Side-chain swaps in a nanobody designed against a head completion nuclease

The nanobody covered a patch of the head completion nuclease where hydrophobic side chains from strands and helices meet, bordered by a serine-bearing loop and a short helix near the C terminus. All structures and outcomes here were computed, not measured in an assay.

Target: MKFKQGIYIPKNPEKYIHSYTKMNEHTEYPVYRSSWELSFFKFCDYSPSITKWSSEPVGIKYFNPVKKRQSTYYPDAMIIRNDITFLIEIKPKSQLPGSNSKSSYDKLSAAVNEAKYNAAKSYCEANNMQFIILSDSFFKS

Starting binder: DVQLQESGGGLVQAGGSLRLSCAASGSNAFRFGAGWWRQAPGKEREFVARIIPGDPPKLADSVKGRFTISIDSAENTLALQMNRLKPEDTAVYYCFAVSNQEYWGQGTQVTVSS

Predicted starting complex, target first:
Amino acid sequence: MKFKQGIYIPKNPEKYIHSYTKMNEHTEYPVYRSSWELSFFKFCDYSPSITKWSSEPVGIKYFNPVKKRQSTYYPDAMIIRNDITFLIEIKPKSQLPGSNSKSSYDKLSAAVNEAKYNAAKSYCEANNMQFIILSDSFFKS
Amino acid sequence: DVQLQESGGGLVQAGGSLRLSCAASGSNAFRFGAGWWRQAPGKEREFVARIIPGDPPKLADSVKGRFTISIDSAENTLALQMNRLKPEDTAVYYCFAVSNQEYWGQGTQVTVSS
């Protein structure tokens, strides 16, 4: 099944900070590749307490324990709310019971995610930011 | 780690009211936001209400004008006031809260009889 994608044109463009990472480098406005990304962009755009936001704001180096090499992690977003800067990772599934398969593949993905998130936490500490992991349940209505 | 415990559910006649509470362990549990979802038997869970400090509350269309969401900072609780209840509001209600990540309660049953 093809994923829908498109360019989100902000209603409040002064809030949007263009990111020069790979995903957004060729467009003026952010590109969404899923319905939850579009919902998140709308959430950022319409929220009065969010004064600035960007999509895929930064690349963070980490050691990938599965590939056994340095890799780059791109968190999904950055927002500034009430003068606090948050770096956001959005997971497509909530933490509800029954979502854990415990397969070898799932365990390897968990190890990679742990490495990415530890690097992101370190990055946030060094830059006076807070790292937050959300699911799409938070901003879908 | 944050733990959430819902209370205030029960059986009520149509047209009645209930007030749900969600008590959080630990400070700053509602720092990034909080809300309520519900799930009726045989249905997908559905959004009910969300509150984000600094933003107006958001409610699902089906409950606007009947439900009110609030945070009581002194008691470290999230509340959902449910008025003019309908049988269609029958569900398990789950609170959620966001600090460093999402946390969910175990749910409280609300049953509205006709």

Numbering is sequential along each chain and follows no antibody scheme. At the start, binder F32 in CDR1 lay against target I79, R81, F86, I132, L134 and F138. CDR2 reached target F43, F138 and the S47–S49 loop, while CDR3 ran along target I133–S135. Framework residues W37 and W104 rested on target S137.

Design 1. G33S/R50M/D55N was predicted to bind the target far worse than the starting binder. No reliable bound arrangement emerged, so the new contacts were unknown. Beforehand, G33 in CDR1 had grazed target F138, and R50 in CDR2 had lain against F138 and hydrogen-bonded to its backbone. D55, also in CDR2, had bonded to target S47 and S49. Methionine cannot donate arginine's hydrogen bond and asparagine lacks aspartate's charge, but no single swap could be blamed. The starting binder remained the working design.

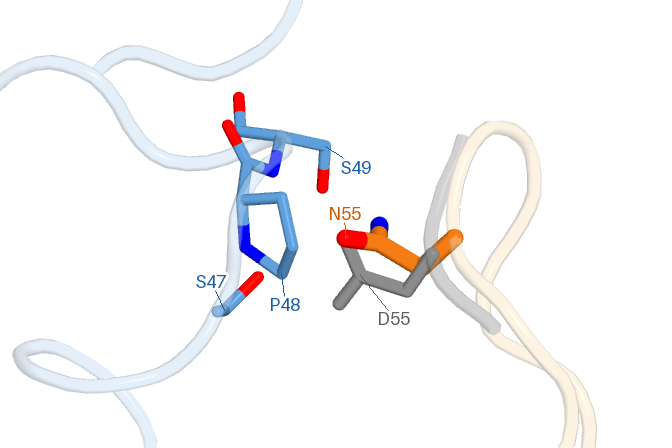
D55N laid onto the earlier design's pose, with the old side chain gray, the new one orange, and target S47, P48 and S49 blue. These views use one predicted model apiece and draw its polar contacts as dashes; the discussion ignores those that don't recur across predictions.

Design 2. Modelling F32S/G54N/N100S suggested much poorer binding, and the swaps were dropped. Serine at 32 hydrogen-bonded to target R81 but gave up the ring's broad hydrophobic contact. N54 in CDR2 gained a hydrogen bond to target N82, S100 in CDR3 kept the backbone bond to target I133, and binder D55 no longer rested against target S47. Uncovering the hydrophobic patch was a plausible cause, although F32S was not tested alone.

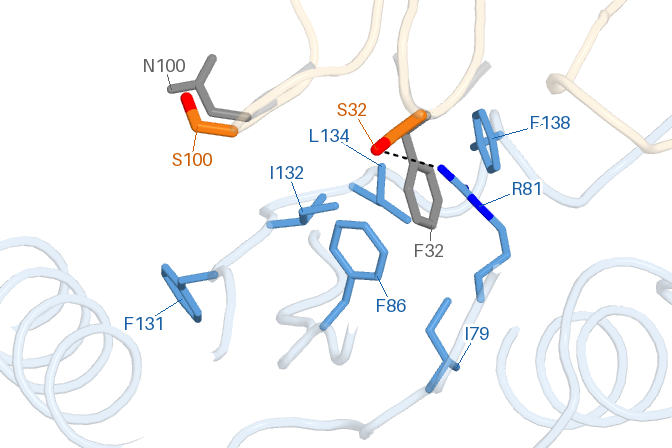
F32S and N100S with target I79, R81, F86, I132, L134 and F138.

Design 3. D55S left the binder's computed hold on the target far looser, and it was not kept. The aspartate had fitted against target S47 and P48, bonding to both serines of that loop and to the backbone of S49. With serine, the binder could not be placed with confidence. A carboxylate can accept several hydrogen bonds at once, which a shorter, neutral hydroxyl probably could not reproduce.

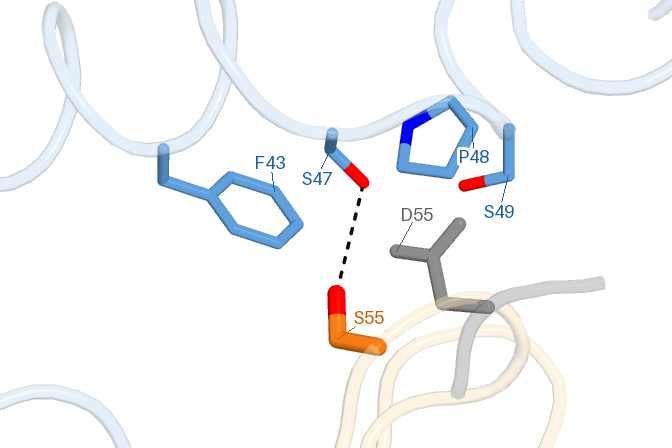
D55S beside target F43, S47, P48 and S49.

Design 4. The R50G/D55S/Q101F variant showed greatly reduced predicted binding and was set aside. It removed the arginine that held target F138 and the aspartate that held the serine loop, while Q101 in CDR3 had only brushed target I133. No dependable complex was obtained. Since D55S had been very costly alone, the result said little about the other swaps.

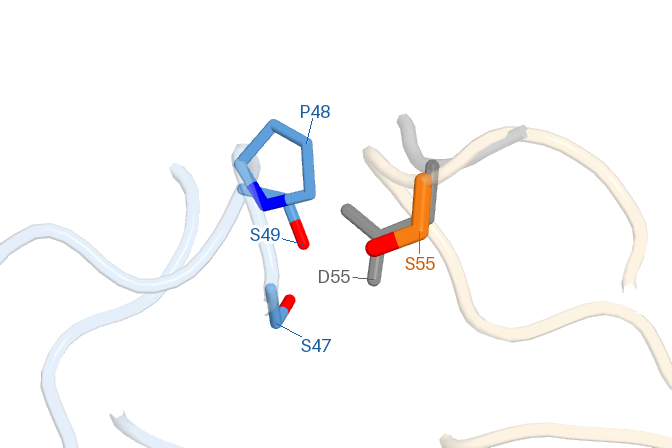
D55S laid onto the earlier design's pose, near target S47, P48 and S49.

Design 5. I52V/K58Y was flagged for a predicted gain in affinity. Both positions lie in CDR2. I52 had touched target F43 and F138, whereas the smaller valine touched F43 and R81. K58 had scarcely reached target S141, but tyrosine settled against it, and binder E102 gained a backbone hydrogen bond to target I133. The broad ring may have covered the target's end better, or valine may have eased the fit. The pair was carried forward as the working design.

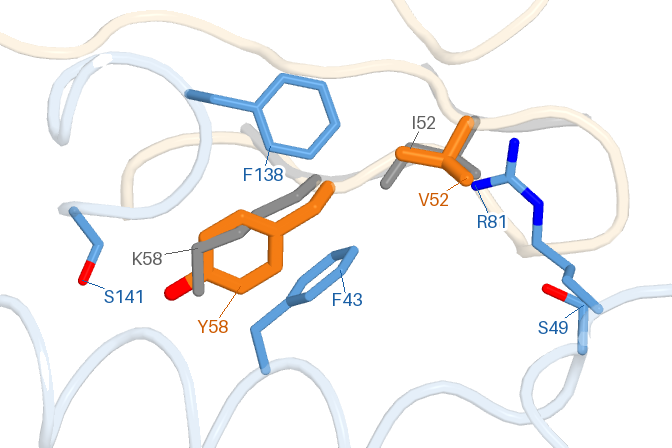
I52V and K58Y with target F43, S49, R81, F138 and S141.

Design 6. With D55E/Q101G introduced, binding was expected to weaken sharply, so the working design stood. The variant had no trustworthy placement. Glycine removed a side chain that by now leaned on target I133, and glutamate kept the charge at 55 but added a methylene. That extra reach may have suited the target's serine loop poorly, though the two effects were not separated.

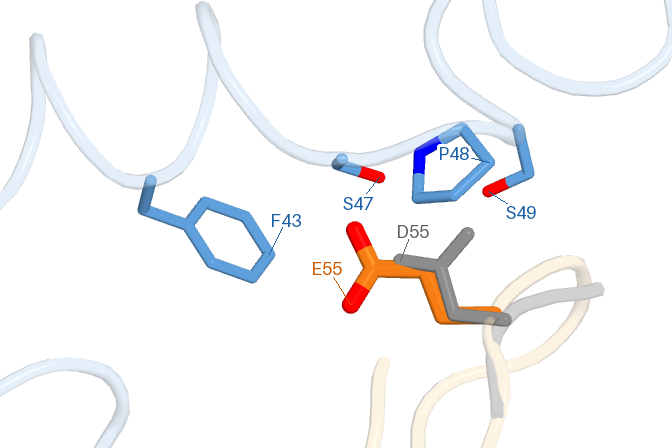
D55E laid onto the earlier design's pose, near target F43, S47, P48 and S49.

Design 7. With E102D, the binder was predicted to bind better. In CDR3, the glutamate had bonded to target S135 and the backbone of I133. Aspartate instead bonded to the backbone of target S135, D136 and S137 and to the S137 side chain. Backbone amides at the start of a helix lack partners within it, so the shorter carboxylate probably capped this one. Binder R31, W37 and F96 also gained contact with target Q130, F139 and S137, respectively. The swap joined the working design.

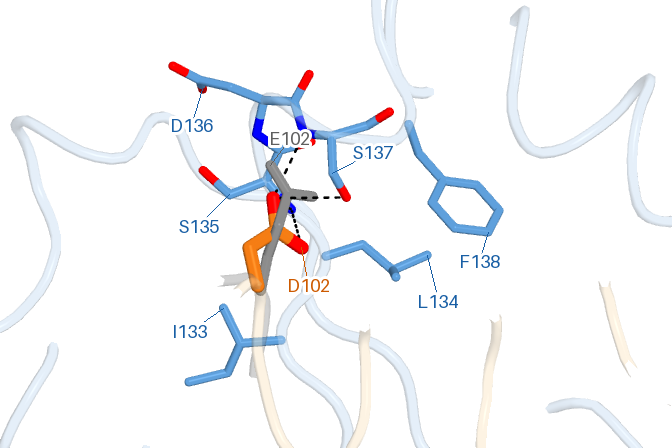
E102D alongside target I133 through F138.

Design 8. The calculation for G54N pointed to poorer binding, and glycine was retained. Both residues made only glancing contact with target S49 and N82, and the differences lay elsewhere. Binder P53 gained a backbone hydrogen bond to target R81 as binder F32 lost its own, and binder R31 stopped pressing on target Q130. Glycine's flexibility may have let CDR2 turn without disturbing CDR1.

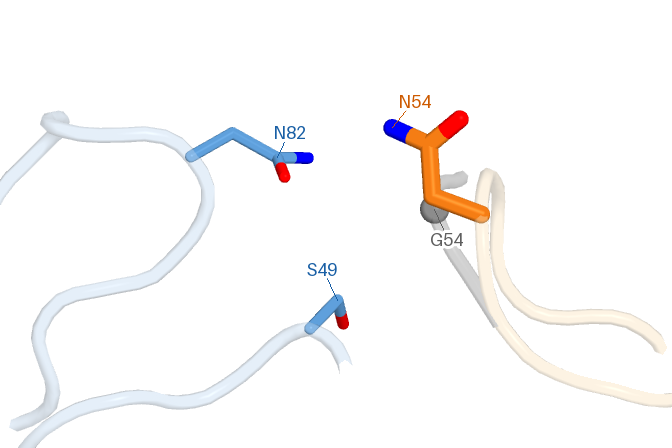
G54N with target S49 and N82.

Design 9. G33A/V98I/Q101R left the modelled hold on the target tighter. Alanine placed a methyl group against target F138, where glycine had made no lasting contact. I98 in CDR3 met target L134 and F138, as valine had, and R101 only skimmed target L96 and I133. Binder D102 lost its contacts with target S135 and D136 but kept S137. Fuller hydrophobic packing around target F138 may have outweighed that loss, although no swap was isolated. All three entered the working design.

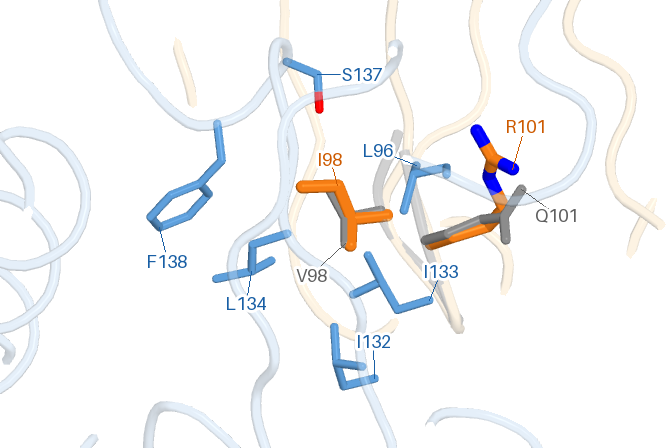
V98I and Q101R with target L96, I132, I133, L134, S137 and F138.

Design 10. The N100G variant showed essentially unchanged predicted binding. Glycine preserved the main-chain hydrogen bond to target I133, as serine had in design 2. Such a bond needs no side chain, which probably explained the tolerance. The working design kept N100.

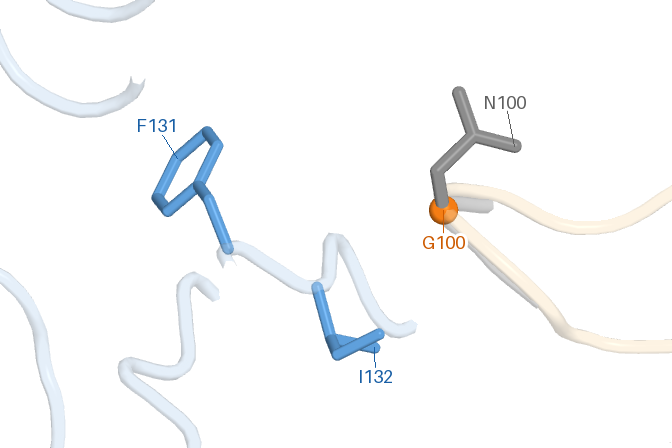
N100G near target F131 and I132.

Design 11. D55L was flagged for a large loss of computed affinity and was discarded. Leucine lay against target F43, S47 and P48 but could not replace the hydrogen bonds to S47 and S49, and binder P56 came away from target P48. Hydrophobic contact appeared to be a poor substitute for polar pairing at this loop.

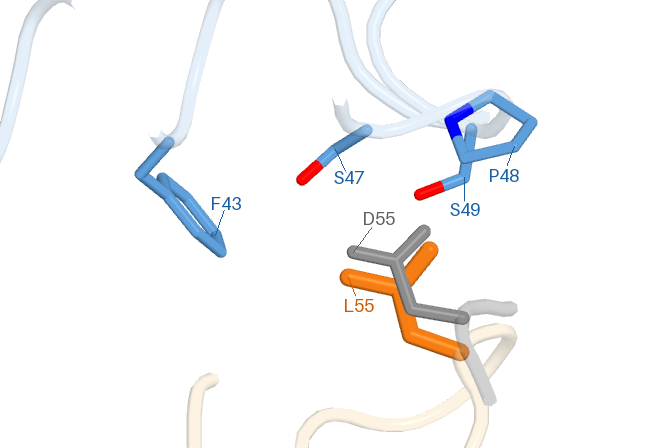
D55L beside target F43, S47, P48 and S49.

Design 12. Introducing R50K/S99M was expected to weaken binding, and neither swap was kept. Lysine preserved the hydrogen bond to the backbone of target F138 but no longer lay against that residue. Binder Y58 also lost a hydrogen bond it had been making to target K140. Position 99 in CDR3 remained at the fringe of target I132. Arginine's flat guanidinium group may have fitted F138 better, though a cost from methionine could not be excluded.

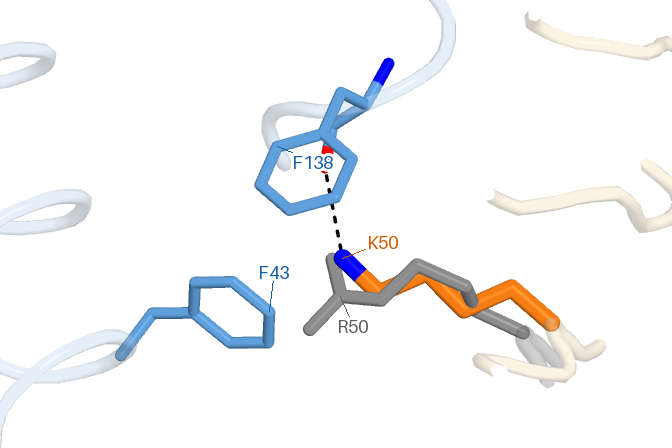
R50K with target F43 and F138.

Design 13. With I98M, the binder was predicted to bind far worse, so isoleucine stayed. Methionine still touched target L134 and F138, but binder A33 lost contact with F138, binder F32 stopped leaning on target R81, and binder W37 lost a hydrogen bond to the backbone of target S137. Binder R31 and F47 gained contact with target F86 and S141, respectively. The longer, unbranched chain may have shifted an interface that accommodated valine and isoleucine.

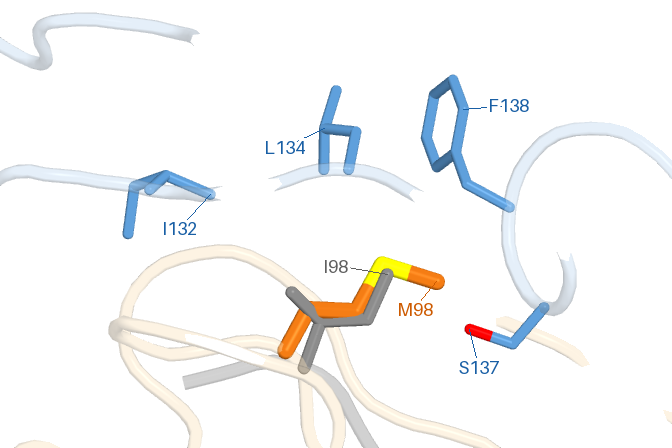
I98M with target I132, L134, S137 and F138.

Design 14. Modelling D55K suggested much poorer binding, leaving the working design unchanged. No credible bound structure resulted. Lysine put a long, positively charged donor where a compact acceptor had engaged target S47 and S49, a likely mismatch in both reach and chemistry.

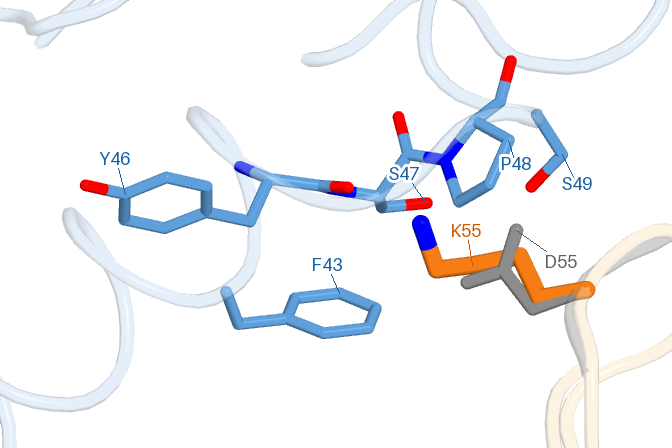
D55K laid onto the earlier design's pose, near target F43, Y46, S47, P48 and S49.

Design 15. D55E/I98V/D102E left the predicted hold far looser and was not adopted. E55 still bonded to target S47 and S49 but missed the S49 backbone, and binder P56 lost target P48. V98 made only marginal contact where isoleucine had met target L134 and F138. E102 bonded to target S137 and the backbone of D136, but brought its negative charge close to that of D136. Any of these changes could have contributed.

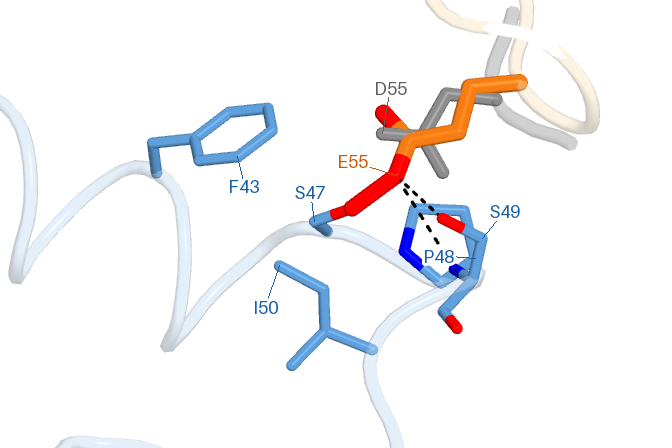
D55E with target F43, S47, P48, S49 and I50.

The best overall was design 9, which carried G33A/I52V/K58Y/V98I/Q101R/E102D. It was predicted to bind far better than the starting binder, and its interface was modelled with confidence.

Final binder: DVQLQESGGGLVQAGGSLRLSCAASGSNAFRFAAGWWRQAPGKEREFVARIVPGDPPYLADSVKGRFTISIDSAENTLALQMNRLKPEDTAVYYCFAISNRDYWGQGTQVTVSS

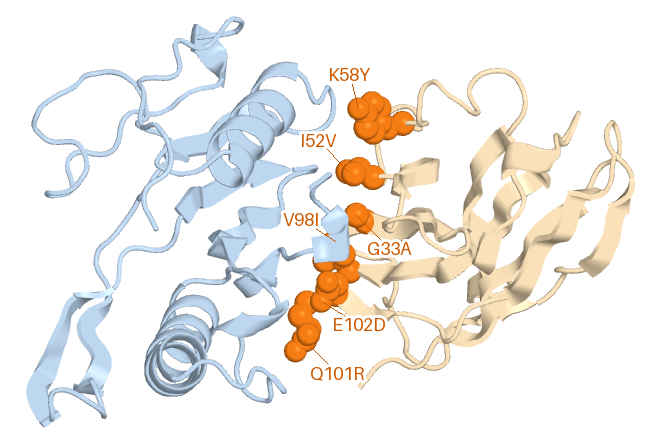
The final complex, with the target pale blue, the binder pale orange, and side chains that differ from the start as orange spheres.

For this target, the predictions favored a closely fitted hydrophobic center edged by short acidic side chains. At the center, aromatic binder F32 covered the target's strands, while small A33 and branched I98 met target F138. Binder R50 both lay against F138 and bonded to its backbone. At the edges, aspartate was preferred at binder 55 for the target's serine loop and at binder 102 for the helix at target S137. Binder V52 and Y58 were favored as a pair, and position 100 appeared to contribute through its backbone. The framework tryptophans also lined the interface but were never varied.

The predictions weighed most consistently against replacing binder D55, since every design that did so fared far worse. They also disfavored methionine at binder 98 and asparagine at 54. Serine at binder 32 and replacements for R50 were disfavored less certainly, because they appeared only alongside other swaps.